# Mutations at the interface of a nanobody and a putative aromatic pathway regulator

The target is a putative aromatic pathway regulator from Rhodobacterales, possibly a single domain of it: MTVTFRAARADDVPAVMALLMEDRAPGAQPVRDDDPVQMYLAMIADGTTQLVVGWRAGEVVACYHLTILHLVSPSTPIRAQVESVRVRADLRGQGIGAAMMRDAEDRARAADATLMQFTSNASRGDAHRFYERLGFKATHAGFKKDLISR

The starting binder is a nanobody, numbered sequentially along its chain: QVQLQESGGGLVQAGGSLRLSCAASGRTISDYNVGWFRQAPGKEREFVATISASRGRTYYTDSVKGRFTISRDNAKNTVYLQMNSLKPDDTAVYYCAAYGAPKDSSGRSIGTAYWGQGTQVTVSS

Here is the predicted structure of the unmutated complex.
Amino acid sequence: MTVTFRAARADDVPAVMALLMEDRAPGAQPVRDDDPVQMYLAMIADGTTQLVVGWRAGEVVACYHLTILHLVSPSTPIRAQVESVRVRADLRGQGIGAAMMRDAEDRARAADATLMQFTSNASRGDAHRFYERLGFKATHAGFKKDLISR
Amino acid sequence: QVQLQESGGGLVQAGGSLRLSCAASGRTISDYNVGWFRQAPGKEREFVATISASRGRTYYTDSVKGRFTISRDNAKNTVYLQMNSLKPDDTAVYYCAAYGAPKDSSGRSIGTAYWGQGTQVTVSS
């Protein structure tokens, strides 16, 4: 299996959105009507987040977002935040997720991060076990507040 | 499924104009975001312009702003790229893509991207 990881280009973004739309959780935020290519261009212009794609045989098969956080912190002044991790549904169980998280870890270490963190939907027990095997610990609660309705 | 066919490419002198068409069949083009991308020989495919499904918002790469205009004609189920003041650097194969955030009344995911086969644009000096 030969999956390579690289920074996304604008022409990858439709395929990335297709991955992100697979198997959305029942309580997920409403789907936006914005153009995902325009979302990507805004993200690039902001400059704080990188979209990375897993590439195999001419296709996008995986994706994740990576932000390197620089903080005033006594222990972890440089952290990697990972978001929106996806492997294409028909290709799960083939080690792509593990290879992707190793890629994220390599990029994080190259940026001198000493902590890699993310949040996961509490209802996804299978994802929980996967991350624990990779050395993650669920030590904190995540809190979310919807800012578009009252 | 939507099927896309580009047309309108050709050879033109610098400073000239072309209008590319992206004709859709099988599905209504206004249900999709539509983008134009281009690929010059030996280079990666790059973004040119998009028009959103919902409000028809447009966005352009910096190198084509003020020269290119993307538009949609729902009656003809077609998206256009009007290219004015063409430069040799605009030489490429131009592709349209339909891709979605719009809801599908059937409940199916419409996040799948559909690509046309491309049309060659060549701008001579």

The target site combines helical residues, including Asp11, Pro14, Ala18, Met21, Val37, Gln38 and Leu41, with loops bearing Arg9, Val31 and an acidic run from Asp33 to Asp35. The binder, which begins as the current lead, meets it with framework residues and all three CDR loops. All structures and binding outcomes here come from computation, not experiment.

## 1. Positions 59, 99 and 111

The first mutant changes binder tyrosine 59 to isoleucine, tyrosine 99 to phenylalanine and glycine 111 to lysine. Tyr59 rests on target Gln38 and Leu41, and Gly111 grazes Pro14 and Ala18. Tyr99 lies against Pro14, Asp35, Pro36 and Val37, hydrogen-bonding to Asp35.

Following these mutations, predicted binding is greatly reduced. No reliable complex emerges, and no single change can be blamed.

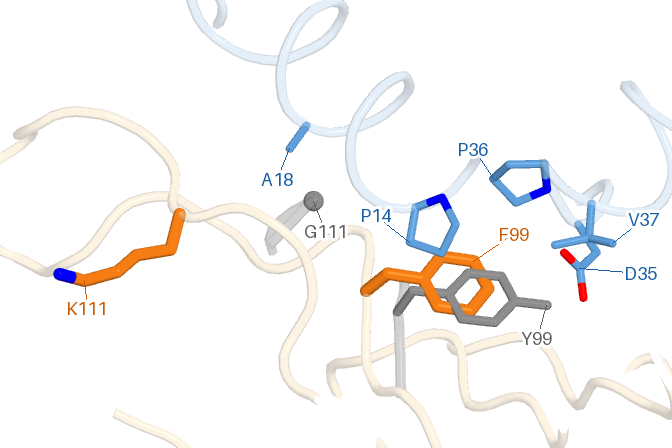
Tyrosine 99 to phenylalanine and glycine 111 to lysine, with old side chains gray, new ones orange, and target Pro14, Ala18 and Asp35 to Val37 blue. Only one of the repeated predictions is pictured each time, with dashes for its possible hydrogen bonds; the discussion ignores those that don't recur across predictions.

## 2. Positions 52 and 111

Binder serine 52, which brushes target Asp35 and Gln38, changes to arginine, and glycine 111 to alanine.

Per the model, the pair probably lowers affinity sharply. The binder's placement becomes uncertain; arginine suits an acidic loop in charge but may be too large here.

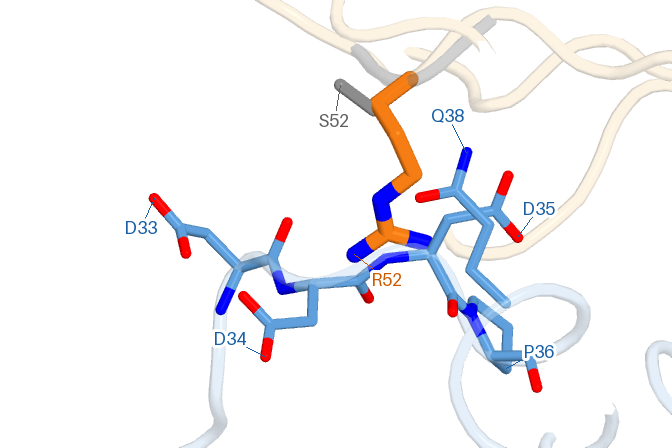
Serine 52 to arginine, overlaid on the earlier pose, with target Asp33 to Pro36 and Gln38.

## 3. Position 50

Binder threonine 50 changes to aspartate. The threonine hydrogen-bonds to target Asp35 and Gln38 and touches Val37.

Predicted affinity falls far below the current lead's, with no dependable pose. A carboxylate replacing the hydroxyl probably repels Asp35.

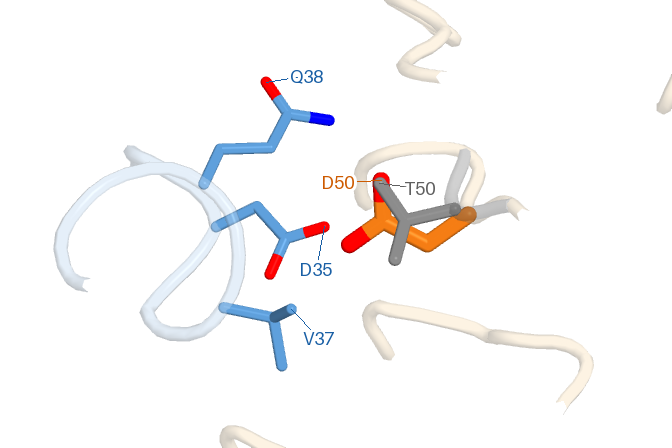
Threonine 50 to aspartate, overlaid on the earlier pose, with target Asp35, Val37 and Gln38.

## 4. Positions 59, 101 and 109

Binder tyrosine 59 changes to asparagine, alanine 101 to leucine and serine 109 to phenylalanine. Ala101 barely reaches target Val31, and Ser109 skims Met21.

The takeaway is that modelled binding deteriorates. Phe109 settles against Met21, but Leu101 finds no steady partner and Asn59, perhaps too short, loses Leu41. Binder Thr50 also loses its bond to Gln38, and Ser54 its packing against Asp33.

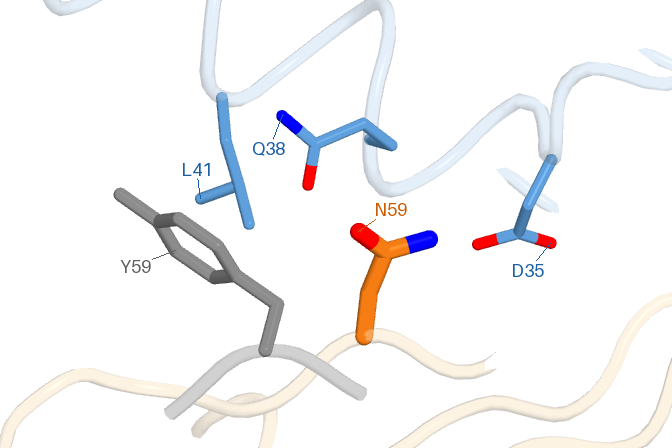
Tyrosine 59 to asparagine, with target Asp35, Gln38 and Leu41.

## 5. Positions 54 and 99

Binder serine 54, hydrogen-bonded to target Asp33, changes to glycine, and tyrosine 99, over the Pro14 patch, to asparagine.

Given these mutations, the model expects greatly diminished binding and cannot place the binder reliably. Removing two hydroxyls and a well-packed ring may leave the acidic loop poorly held.

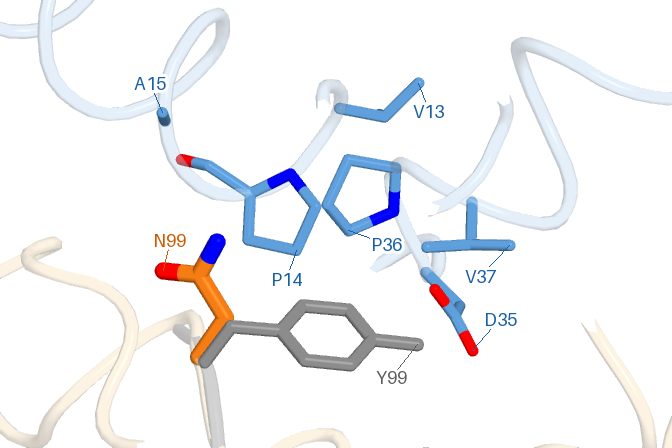
Tyrosine 99 to asparagine, overlaid on the earlier pose, with target Val13 to Ala15 and Asp35 to Val37.

## 6. Positions 59 and 101

Binder tyrosine 59, on target Gln38 and Leu41, changes to glutamate, and alanine 101, near Val31, to valine.

This mutant is predicted to bind more strongly and becomes the current lead. Glu59 keeps both partners, Val101 nestles against Met21 and Val31, and binder Arg57 gains packing and a hydrogen bond with Gln38. Valine plausibly fits that greasy patch, though either mutation could be responsible.

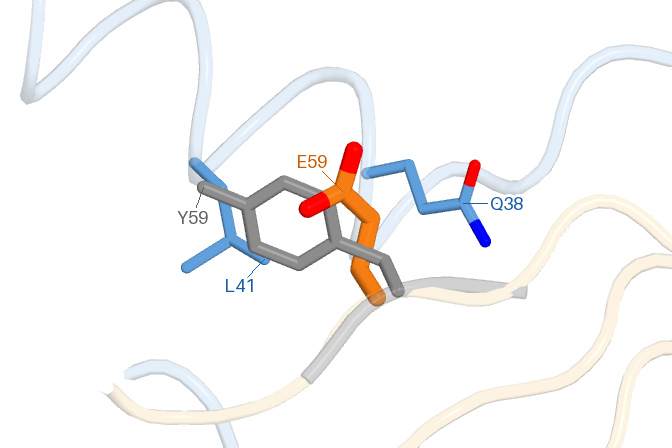
Tyrosine 59 to glutamate, with target Gln38 and Leu41.

## 7. Position 109

Binder serine 109 changes to threonine. In the current lead it hydrogen-bonds to the backbone of target Ala18 and touches Glu22.

Following the mutation, predicted binding is essentially unaltered, and serine stays. Thr109 only brushes Met21, and binder Arg57 loses a bond to Gln38, so the serine's contacts seem dispensable.

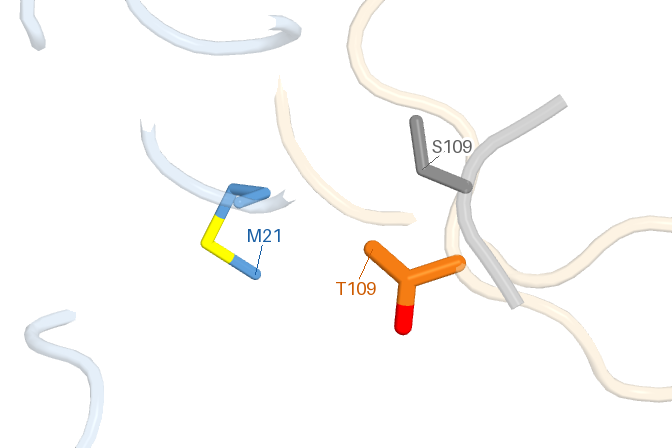
Serine 109 to threonine, with the old binder overlaid on the new pose, beside target Met21.

## 8. Position 99

Binder tyrosine 99 changes to phenylalanine, this time alone, removing the hydroxyl that bonds to target Asp35.

Per the model, this probably lowers affinity greatly. The ring keeps its packing partners, but the hydrogen bond disappears, and binder Ser54 and Arg57 lose contacts with Asp33 and Gln38. The hydroxyl appears to anchor the surrounding interface.

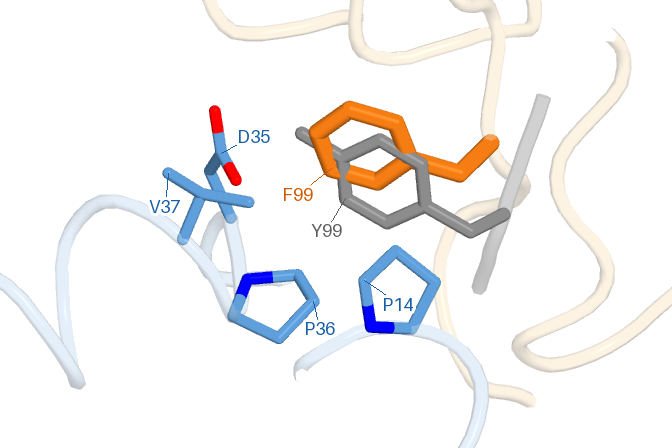
Tyrosine 99 to phenylalanine, with target Pro14, Asp35, Pro36 and Val37.

## 9. Positions 33 and 55

Binder asparagine 33, against target Asp35, changes to leucine, and arginine 55, which grazes Asp33 and Asp34, to tyrosine.

Computed affinity drops steeply relative to the current lead, and no pose is trustworthy. The acidic loop may disfavor both a greasy neighbor and the loss of a positive charge.

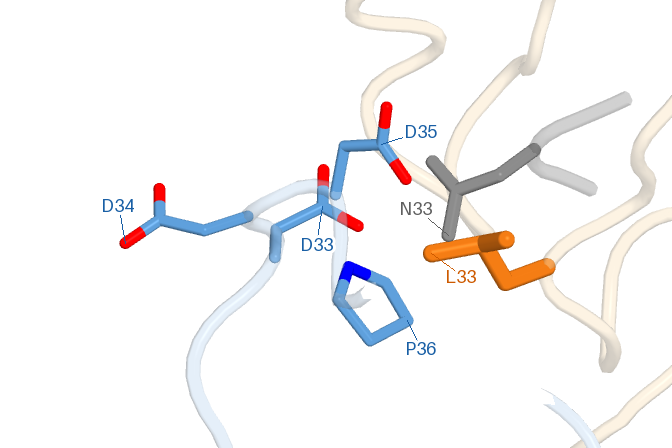
Asparagine 33 to leucine, with target Asp33 to Pro36.

## 10. Position 111

Binder glycine 111, barely in contact with target Ala18, changes to valine.

Here modelled binding improves, making this mutant the current lead. Val111 packs against Ala18 and Met21, while binder Val101 gives up Met21. The added side chain probably covers this nonpolar helix face more fully.

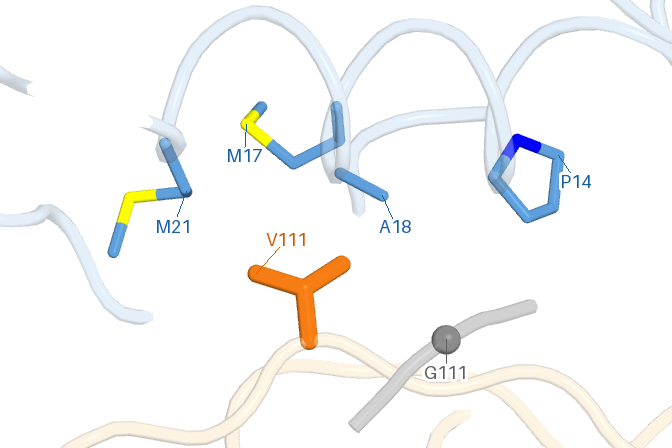
Glycine 111 to valine, with the old binder overlaid on the new pose, beside target Pro14, Met17, Ala18 and Met21.

## 11. Positions 99 and 111

Binder tyrosine 99, bonded to target Asp35, changes to phenylalanine, and valine 111, on Ala18 and Met21, to proline.

Given this pair, the model expects much weaker binding, with no settled complex. The missing hydroxyl could suffice, as in mutant 8, and proline may also strain CDR3.

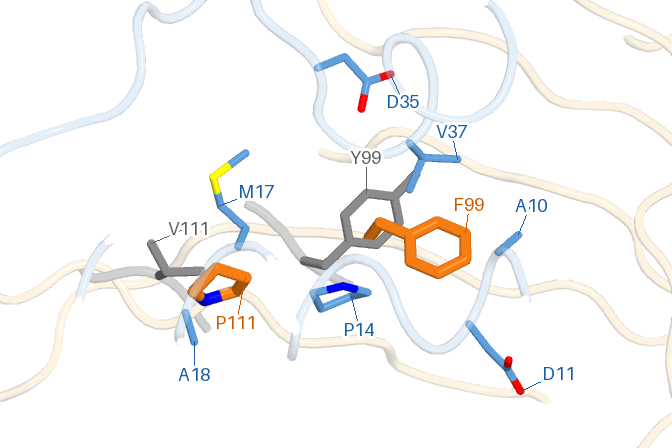
Tyrosine 99 to phenylalanine and valine 111 to proline, with target Asp11, Pro14, Met17, Ala18, Asp35 and Val37.

## 12. Positions 50, 59 and 99

Binder threonine 50 changes to glutamine, glutamate 59 to glutamine and tyrosine 99 to arginine. Thr50 and Tyr99 both hydrogen-bond to target Asp35, while Glu59 rests on Gln38 and Leu41.

This mutant is predicted to bind far more weakly than the current lead, and its pose is unresolved. Replacing both of Asp35's hydroxyl partners is a likely cause, despite arginine's complementary charge.

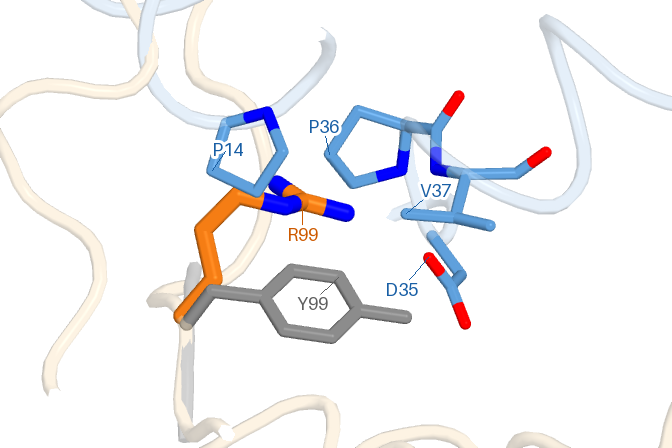
Tyrosine 99 to arginine, overlaid on the earlier pose, with target Pro14 and Asp35 to Val37.

## 13. Positions 33, 58 and 59

Binder asparagine 33 changes to aspartate, threonine 58 to arginine and glutamate 59 to valine. Asn33 touches target Asp35, Thr58 skims Gln38, and Glu59 spans Gln38 and Leu41.

Following these mutations, predicted binding is sharply reduced, without a credible pose. Repulsion between the new aspartate and target Asp35 is one possible explanation.

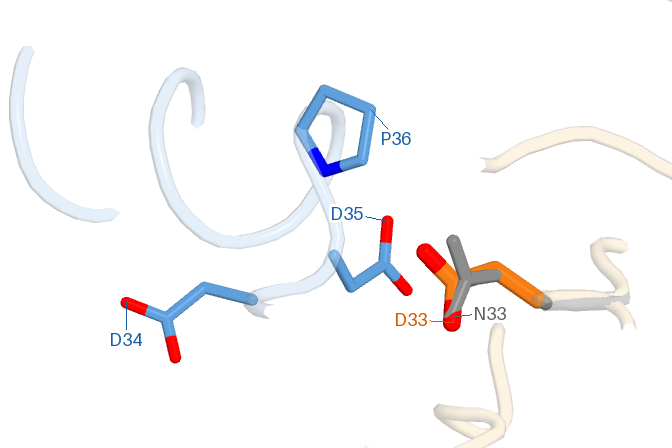
Asparagine 33 to aspartate, overlaid on the earlier pose, with target Asp34 to Pro36.

## 14. Positions 32 and 59

Binder tyrosine 32, which has no stable target contact, changes to phenylalanine, and glutamate 59, on target Gln38 and Leu41, back to tyrosine.

Per the model, the pair probably lowers affinity. Phe32 remains unengaged, Tyr59 reaches only Gln38, and binder Arg57 loses the contacts it gained in mutant 6. Glutamate may help position that arginine.

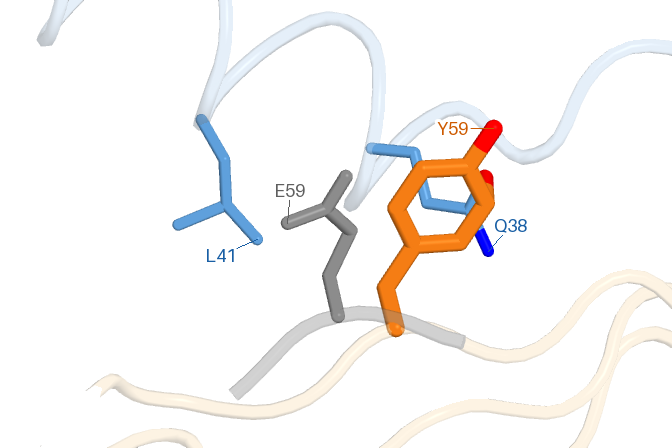
Glutamate 59 to tyrosine, with target Gln38 and Leu41.

## 15. Positions 50, 54 and 99

Binder threonine 50 changes to asparagine, serine 54 to threonine and tyrosine 99 to histidine. Ser54 now only grazes target Asp33; the other two bond to Asp35.

Predicted affinity falls far below the current lead's, and the binder has no reliable placement. Asparagine and histidine can donate hydrogen bonds, but perhaps not with the geometry Asp35 requires.

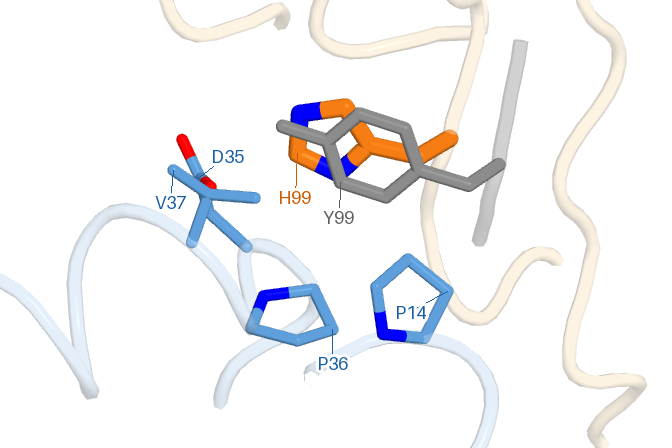
Tyrosine 99 to histidine, with target Pro14 and Asp35 to Val37.

## 16. Positions 32, 111 and 112

Binder tyrosine 32 changes to phenylalanine, valine 111 back to glycine and threonine 112 to valine. Only Val111 has steady target partners, Ala18 and Met21.

The takeaway is that modelled binding improves, and the mutant becomes the current lead. Phe32 stays unengaged, while Gly111 and Val112 only brush the helix around Ala18. However, binder Val101 gains Met17 and Met21, and Ser109 gains Val31. CDR3 may resettle so that Val101 takes over from Val111, though no single mutation can be credited.

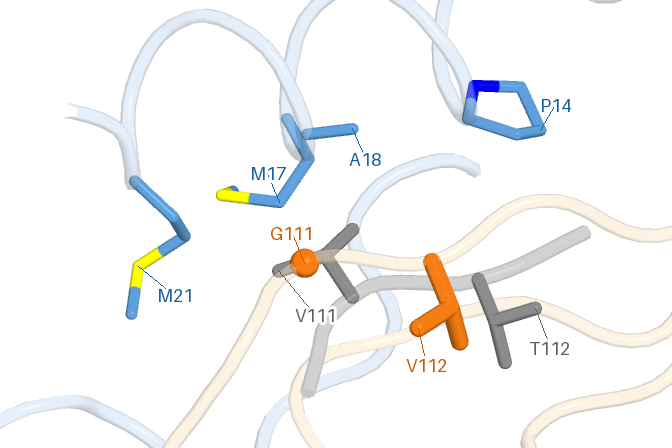
Valine 111 to glycine and threonine 112 to valine, with target Pro14, Met17, Ala18 and Met21.

## What the target favors

Mutant 16 is the best design overall, with a confidently modelled interface and far stronger predicted binding than the start. It carries Phe32, Glu59, Val101 and Val112: QVQLQESGGGLVQAGGSLRLSCAASGRTISDFNVGWFRQAPGKEREFVATISASRGRTEYTDSVKGRFTISRDNAKNTVYLQMNSLKPDDTAVYYCAAYGVPKDSSGRSIGVAYWGQGTQVTVSS

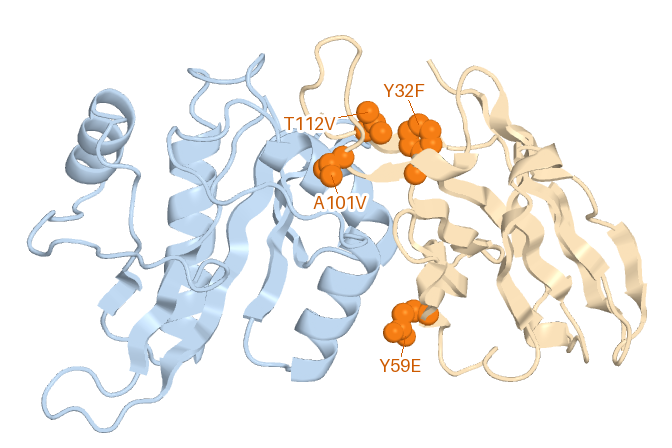
The final complex, with the target pale blue, the binder pale orange and side chains differing from the start as orange spheres.

The predictions favor tyrosine at binder position 99, its ring against target Pro14, Pro36 and Val37 and its hydroxyl on Asp35. That aspartate also pairs with binder Thr50 and touches Asn33. Glutamate at 59 appears to suit Gln38 and Leu41, alongside binder Arg57. The target patch around Met21 favors a compact hydrophobic side chain, supplied by valine at 101 or 111.

The binder's framework, never mutated, supplies salt bridges from Glu44 to target Arg9 and from Arg45 to Asp11, with aromatic packing from Phe37, Phe47 and Trp115. The clearest things to avoid, by these predictions, are losing the Tyr99 hydroxyl and placing negative charge beside target Asp35.